The binder covered a mostly helical surface of Skp, a molecular chaperone from Bacteroidota. This surface mixed charged and polar side chains with exposed leucines and aromatic rings, and it included a short loop between helices. All structures were computed, and each effect on binding was a judgement drawn from a prediction model's view of the interface, not a measurement.

Target sequence, possibly one domain of the protein: MKRYIIAAAVLAAGSFAYQADAQVQKYFVIDSKYILEKIPEYTDAQKKLDDASKAWQEEVDKKMQQVDQMYRSYQAERALLSEEARKKREDEIVMKEKEAKDLQKKYFGYDGELYKKRQDLVKPVQDKVFNAVQQFAQQRGAEIVYDKAGGVTIFYADPKLDKSDEIVKMINKK

Starting binder, a 77-residue miniprotein: SILRAFLYLLGVSPETRYRMKAAIAGAKSPEEEEEAALRLPRDGEDRLLAEYMEAFNRGDKERMKRAAEEMERRARQ

Structure prediction before any mutation:
Amino acid sequence: MKRYIIAAAVLAAGSFAYQADAQVQKYFVIDSKYILEKIPEYTDAQKKLDDASKAWQEEVDKKMQQVDQMYRSYQAERALLSEEARKKREDEIVMKEKEAKDLQKKYFGYDGELYKKRQDLVKPVQDKVFNAVQQFAQQRGAEIVYDKAGGVTIFYADPKLDKSDEIVKMINKK
Amino acid sequence: SILRAFLYLLGVSPETRYRMKAAIAGAKSPEEEEEAALRLPRDGEDRLLAEYMEAFNRGDKERMKRAAEEMERRARQ
Repeated sequence: MKRYIIAAAVLAAGSFAYQADAQVQKYFVIDSKYILEKIPEYTDAQKKLDDASKAWQEEVDKKMQQVDQMYRSYQAERALLSEEARKKREDEIVMKEKEAKDLQKKYFGYDGELYKKRQDLVKPVQDKVFNAVQQFAQQRGAEIVYDKAGGVTIFYADPKLDKSDEIVKMINKK
Repeated sequence: SILRAFLYLLGVSPETRYRMKAAIAGAKSPEEEEEAALRLPRDGEDRLLAEYMEAFNRGDKERMKRAAEEMERRARQ
């Protein structure tokens, strides 16, 4: 009991001394996803990207619906067609399927239009966050910054190490 | 939402597309759609879709490529 009371007082005094030592922080933690979501430019970029994506999805859906209709029409008529007519219809369906698949890859593939548009609209904002974190770290003499959104396993971090809100203020005041 | 776009990737089975569309059908916003999709089990094709989406959000084209190629490889089986 007496040792617990002394330990509580020591922790309070240690907290004051520890807080003074912690003013020179060599390490920070951020959440880059959280930071981006607080930047209006990021929200605007994401909306533009989503709008373009919706337009491309509609175009692909139309193409896929055409393939489905051609297939259903063929199945309904197949018994009445010559072998030559069947092959011609099958070749047309295969060609339309290829067109649909080529369109899907063009828009949504890893080297496609959606990725290119992300790079044009979203990457500049991500670069802005990266540069702000770099500047903040250099100004504070930080040696390492950990990103909670970066795939690094962090089992525990004191909330005082999280500088995400300060980065947001730094970006949004400019 | 951008998640809907990734249902059109080559290698995504009709079964997965149907299941994902059903999972997000009740969502009233893009945020709810993403939350509903994240509740699906992270195995097989669903895991590869999540990896593609995460890589896309980070601009990591090489990770996108690996996930897409693996999805297509599985579809040929």

The binder's first helix lay along the target's L49 to M64 stretch and reached F108 and L114. Its fourth and fifth helices met the target's G109 to D111 loop and the following helix. Each candidate carried replacements in the template, meaning the best binder so far, and was compared with it.

## Candidate 1

With A5->V and F56->I, the candidate came out far behind in the prediction. In the template, A5 sat against the target's Q57 and F108, while F56 rested on its L49, L114 and R118. No reliable pose emerged for the candidate. Valine may have crowded a tight site, or isoleucine may have lacked the ring's reach; the two effects could not be separated.

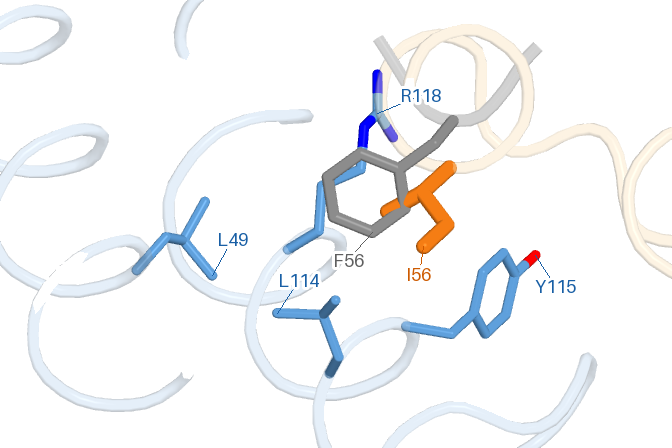
F56->I beside the target's L49, L114, Y115 and R118, with the old side chain gray, the new one orange and target residues blue. In every panel, a dashed line is a polar contact in that particular model; the text goes by what most predictions agree on, which may be fewer bonds.

## Candidate 2

S1->Y, R17->I and G59->Y together put the design behind in the prediction. Y59 kept glycine's backbone hydrogen bond to the target's Y115 and added hydrogen bonds to its R118, K123 and Q126. Y1 lay against the target's K54, and I17 made no lasting contact. However, binder Y8 lost its contacts with the target's Q57 and V60 and its hydrogen bond to D61, which may have outweighed the gains.

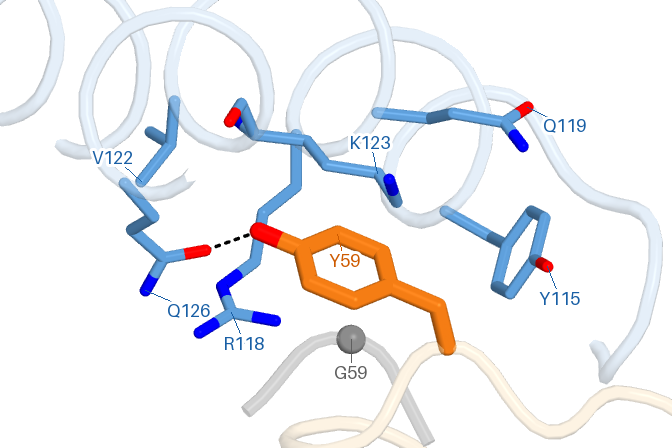
G59->Y with the target's Y115, R118, Q119, K123 and Q126.

## Candidate 3

The prediction placed I2->L, M20->L and K61->D far behind the template. Binder I2 had touched the target's L49, D50 and L114, whereas M20 had no regular partner. K61 had lain against the target's Y110 and Y115 and formed a salt bridge with its D111. The candidate had no dependable pose. Aspartate would put like charges together at D111, a plausible cause, though not an isolated one.

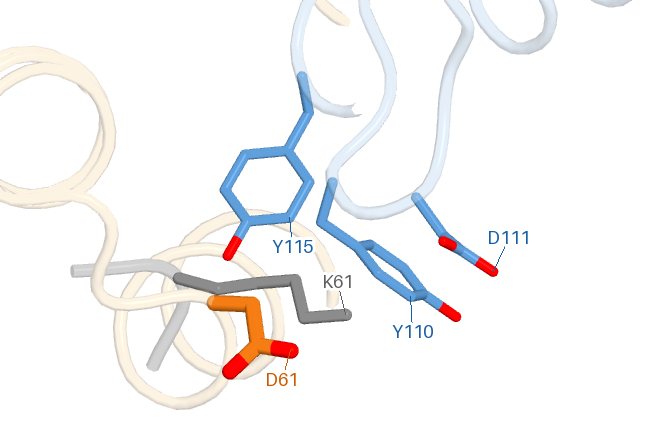
K61->D near the target's Y110, D111 and Y115.

## Candidate 4

Combining A5->M with F56->E left the candidate well behind in the prediction. The model could not place it with confidence. Methionine needed much more room than alanine beside the target's Q57 and F108, and glutamate offered a charge where a ring had covered the target's L49 and L114. As in candidate 1, either an enlarged position 5 or the missing ring could have been responsible.

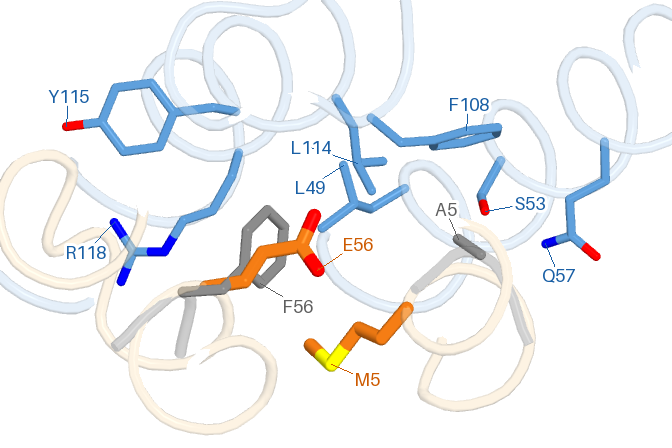
F56->E and A5->M laid onto the template's pose, near the target's L49, Q57, F108, L114 and R118.

## Candidate 5

S29->T with A68->S came out level in the prediction, and the template stayed. Binder position 29 had no persistent target contact in either form, and position 68 only grazed the target's Y110. Binder Y8 lost a backbone hydrogen bond to the target's Q104 at no evident cost.

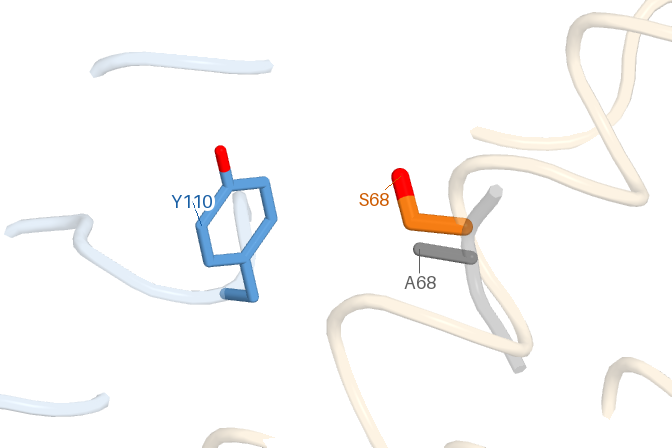
A68->S beside the target's Y110.

## Candidate 6

A candidate carrying I2->D and K65->F fell far behind in the prediction. Binder I2 had nestled against the target's L49, D50 and L114, and K65 against its Y110; the candidate yielded no trustworthy pose. Aspartate would be a poor neighbour for leucines and another aspartate, although the bulky ring at 65 may also have contributed.

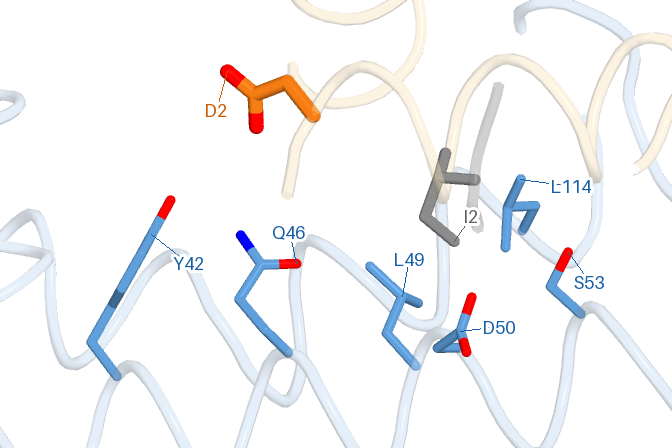
I2->D laid onto the template's pose, near the target's L49, D50 and L114.

## Candidate 7

For S1->E, I2->T and R17->S, the predicted result was far behind the template. Binder S1 had only brushed the target's D50 and Q57, and R17 its M64, so I2 was the one substantial contact replaced. The candidate's placement was uncertain. Threonine offered less nonpolar surface to the target's leucines, and glutamate may have been repelled by its D50.

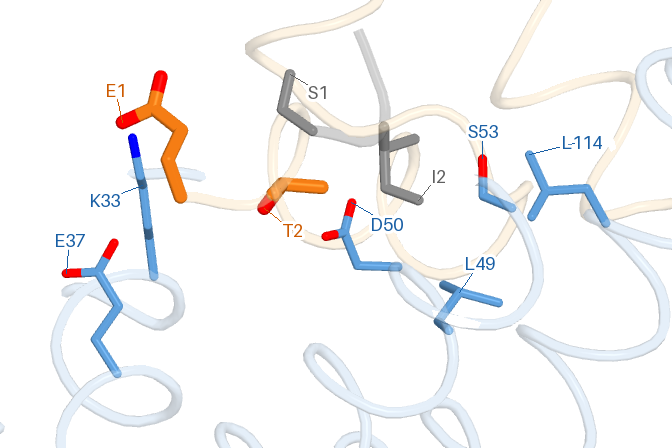
I2->T and S1->E laid onto the template's pose, with the target's K33, E37, L49, D50 and L114.

## Candidate 8

R4->A, G44->P and M71->L came out ahead in the prediction, and all three entered the template. Binder position 4 skimmed the target's Q57 before and after, while positions 44 and 71 had no sustained contact. The contacts did not explain the gain. Proline near the start of the fourth helix may have steadied the fold, but no replacement was tested alone.

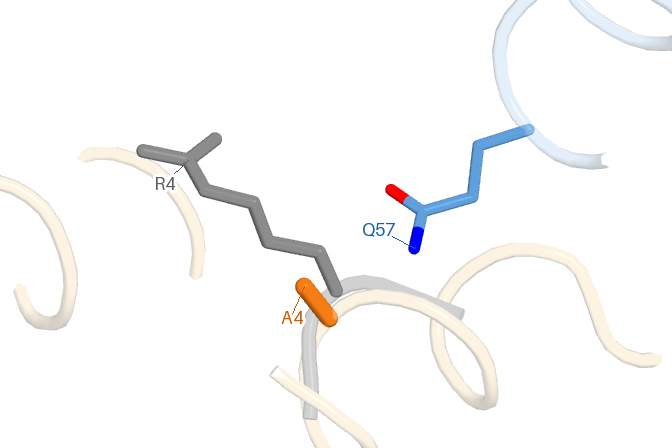
R4->A next to the target's Q57.

## Candidate 9

Pairing L40->A with A68->S made no real difference to the prediction, so neither was kept. Binder position 40 had no steady partner, and S68 again just grazed the target's Y110. Binder S1 gained a backbone hydrogen bond to the target's D50 without visible benefit. With candidate 5, this suggested that position 68 tolerated either small residue.

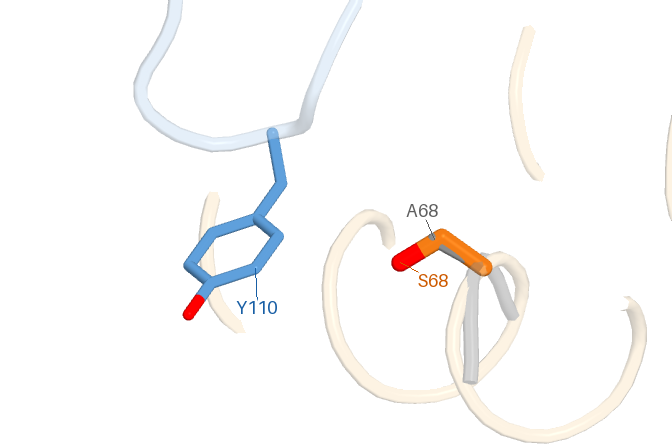
A68->S and the target's Y110.

## Candidate 10

The set L9->F, L10->K and K65->R finished far behind in the prediction. F9 pressed on the target's Q104, F108 and G109 more than leucine had, and R65 preserved the contact with its Y110. But K10 gave up leucine's contacts with the target's K101, Q104 and K105, perhaps through repulsion between lysines. The first helix also lost contacts, including binder Y8's hydrogen bond to the target's D61.

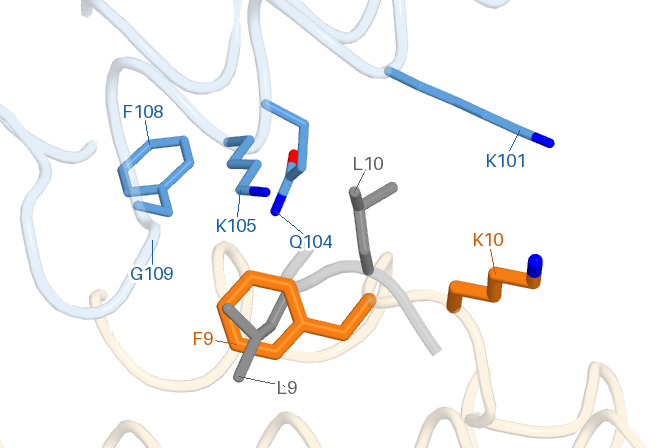
L9->F and L10->K with the target's K101, Q104, K105, F108 and G109.

## Candidate 11

P41->A and D43->S moved the design ahead in the prediction, and both were carried forward. Neither binder loop position had a stable target contact, before or after. Elsewhere, binder S1 and I2 gained backbone hydrogen bonds to the target's D50, and I2 settled against that residue while leaving its L114. Backbone bonds from binder Y8 to target Q104 and from binder N57 to target Q126 disappeared. The loop may have acted indirectly, by adjusting how the helices sat.

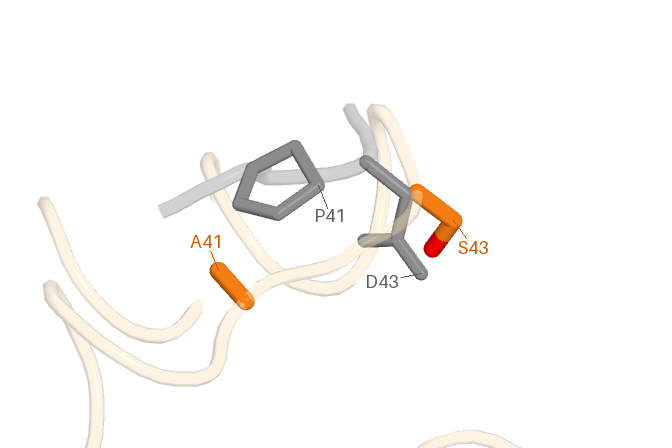
P41->A and D43->S, with the old binder laid onto the new pose and no target residue close enough to draw.

## Candidate 12

With A4->L, Y8->L and Y52->F, the design dropped far behind in the prediction. Binder position 4 remained marginal. Y8 had spanned the target's Q57, V60, D61, M64 and F108 and hydrogen-bonded to D61, whereas leucine scarcely reached D61 and Q104. Y52 had hydrogen-bonded to the target backbone at F108, G109 and Y110; phenylalanine, lacking the hydroxyl, kept no regular contact. Both tyrosines probably mattered, in unknown shares.

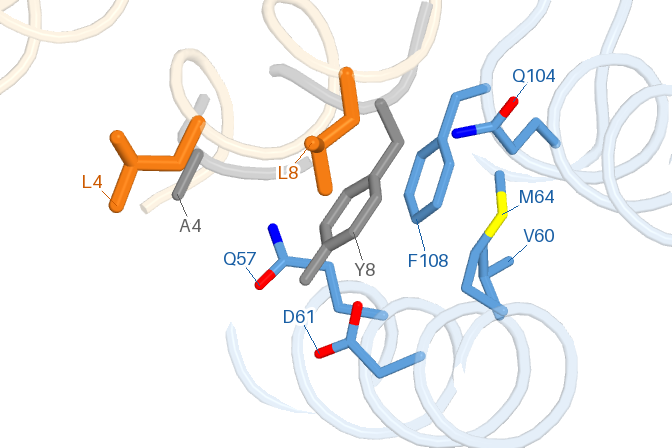
Y8->L and A4->L with the target's Q57, V60, D61, M64, Q104 and F108.

## Candidate 13

E31->L plus E72->N trailed by a wide margin in the prediction. Binder E31 had lain against the target's K33 and hydrogen-bonded to its Y42. Leucine touched the target's K33, E37 and Y42 but could not make that bond, and binder I2 lost its hold on the target's D50. Position 72 made no lasting contact either way. The missing polar group at 31 was a plausible cause, which a new salt bridge from binder E34 to target K33 did not offset.

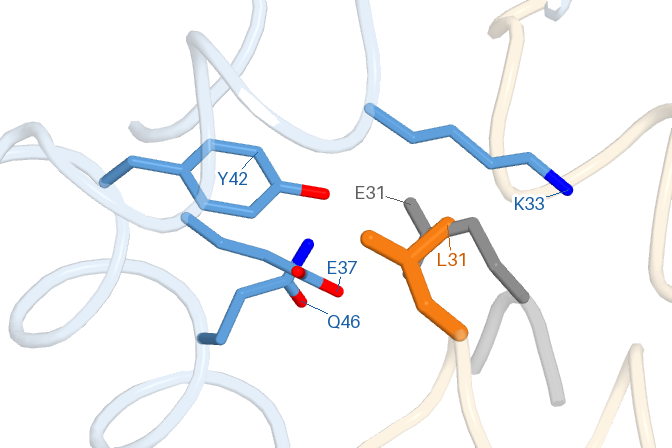
E31->L among the target's K33, E37, Y42 and Q46.

## Candidate 14

The prediction put A4->K, E31->R and Y52->W far behind. Binder K4 hardly met the target's Q57. R31 formed salt bridges with the target's D31 and E37, but the hydrogen bond to its Y42 was gone. W52 only brushed the target's F108, giving up tyrosine's bonds to the target backbone, and binder S1 and I2 lost backbone bonds too. The result fitted a need for tyrosine at 52, glutamate at 31, or both.

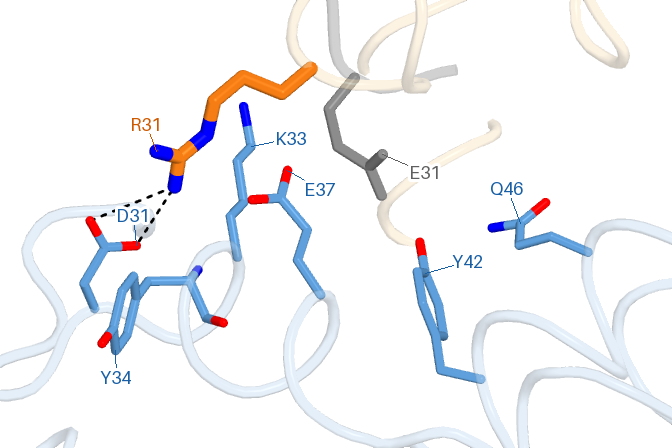
E31->R with the target's D31, K33, E37 and Y42.

## Candidate 15

S29->K and N57->P came out behind in the prediction. Binder position 29 still had no steady partner. P57 retained the backbone hydrogen bond to the target's R118 and added one to its Q126. Farther away, binder S1, I2 and P30 lost contacts with the target's D50, S53 and Q46, respectively. Proline may have strained the fourth helix, but the local contacts did not account for the decline.

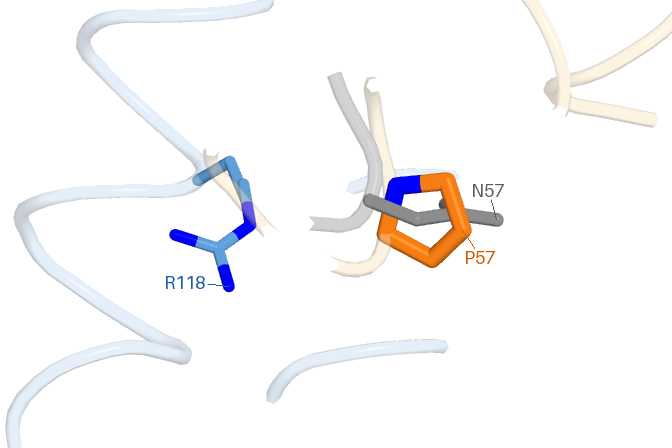
N57->P beside the target's R118.

## Candidate 16

Bringing in I2->K and E31->Q set the candidate behind in the prediction. Binder K2 still touched the target's L49, and it gained a salt bridge to D50 and a hydrogen bond to Q46. It lacked isoleucine's backbone bonds to the target's D50 and S53, however. Q31 lost the target's K33 and Y42 and only grazed its E37. The new charge pair apparently did not make up for these losses.

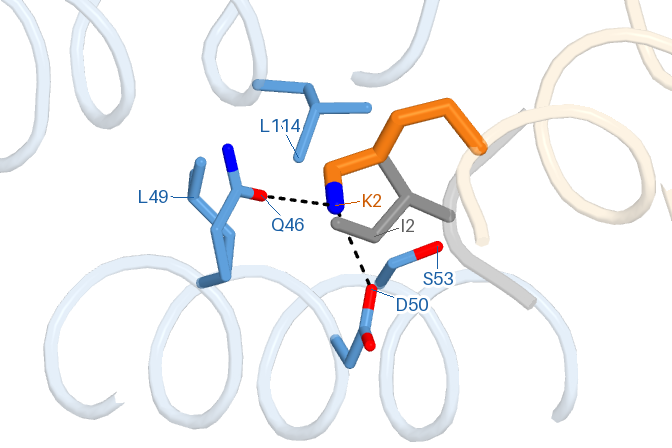
I2->K near the target's Q46, L49, D50, S53 and L114.

## The resulting design

Candidate 11 was the best overall, far ahead of the start in the prediction and with a confidently modelled interface. It carried R4->A, P41->A, D43->S, G44->P and M71->L, all at positions with little or no target contact.

Final sequence: SILAAFLYLLGVSPETRYRMKAAIAGAKSPEEEEEAALRLARSPEDRLLAEYMEAFNRGDKERMKRAAEELERRARQ

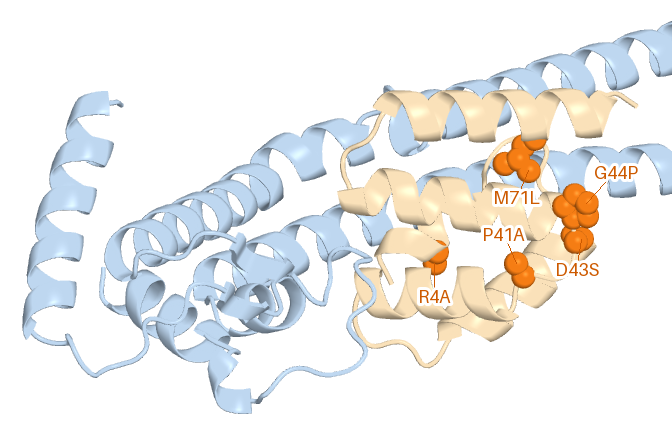
The whole final complex, with the target pale blue, the binder pale orange and side chains that differ from the start as orange spheres.

Because replacements always came in groups, the preferences at single positions remained inferences. On the binder's first helix, the predictions favored isoleucine at 2 against the target's L49 and D50, a small alanine at 5 beside its Q57 and F108, and tyrosine at 8 bonding to its D61. Nonpolar F6, L9 and L10 completed this side, covering the target's L114, F108 and K101.

Elsewhere, they favored glutamate at 31 for the target's K33 and Y42, a tyrosine hydroxyl at 52 for its F108 to Y110 backbone, and phenylalanine at 56 over its L49, L114, Y115 and R118. Lysine at 61 paired with the target's D111, while binder M64 and K65 lay against its Y110.

The predictions argued against acidic residues at binder positions 2, 56 and 61, extra bulk at 5, lysine at 10, and replacing either tyrosine or E31. They also gave no support for adding contacts at the expense of existing ones. The favored designs kept these interface side chains and varied the scaffold around them.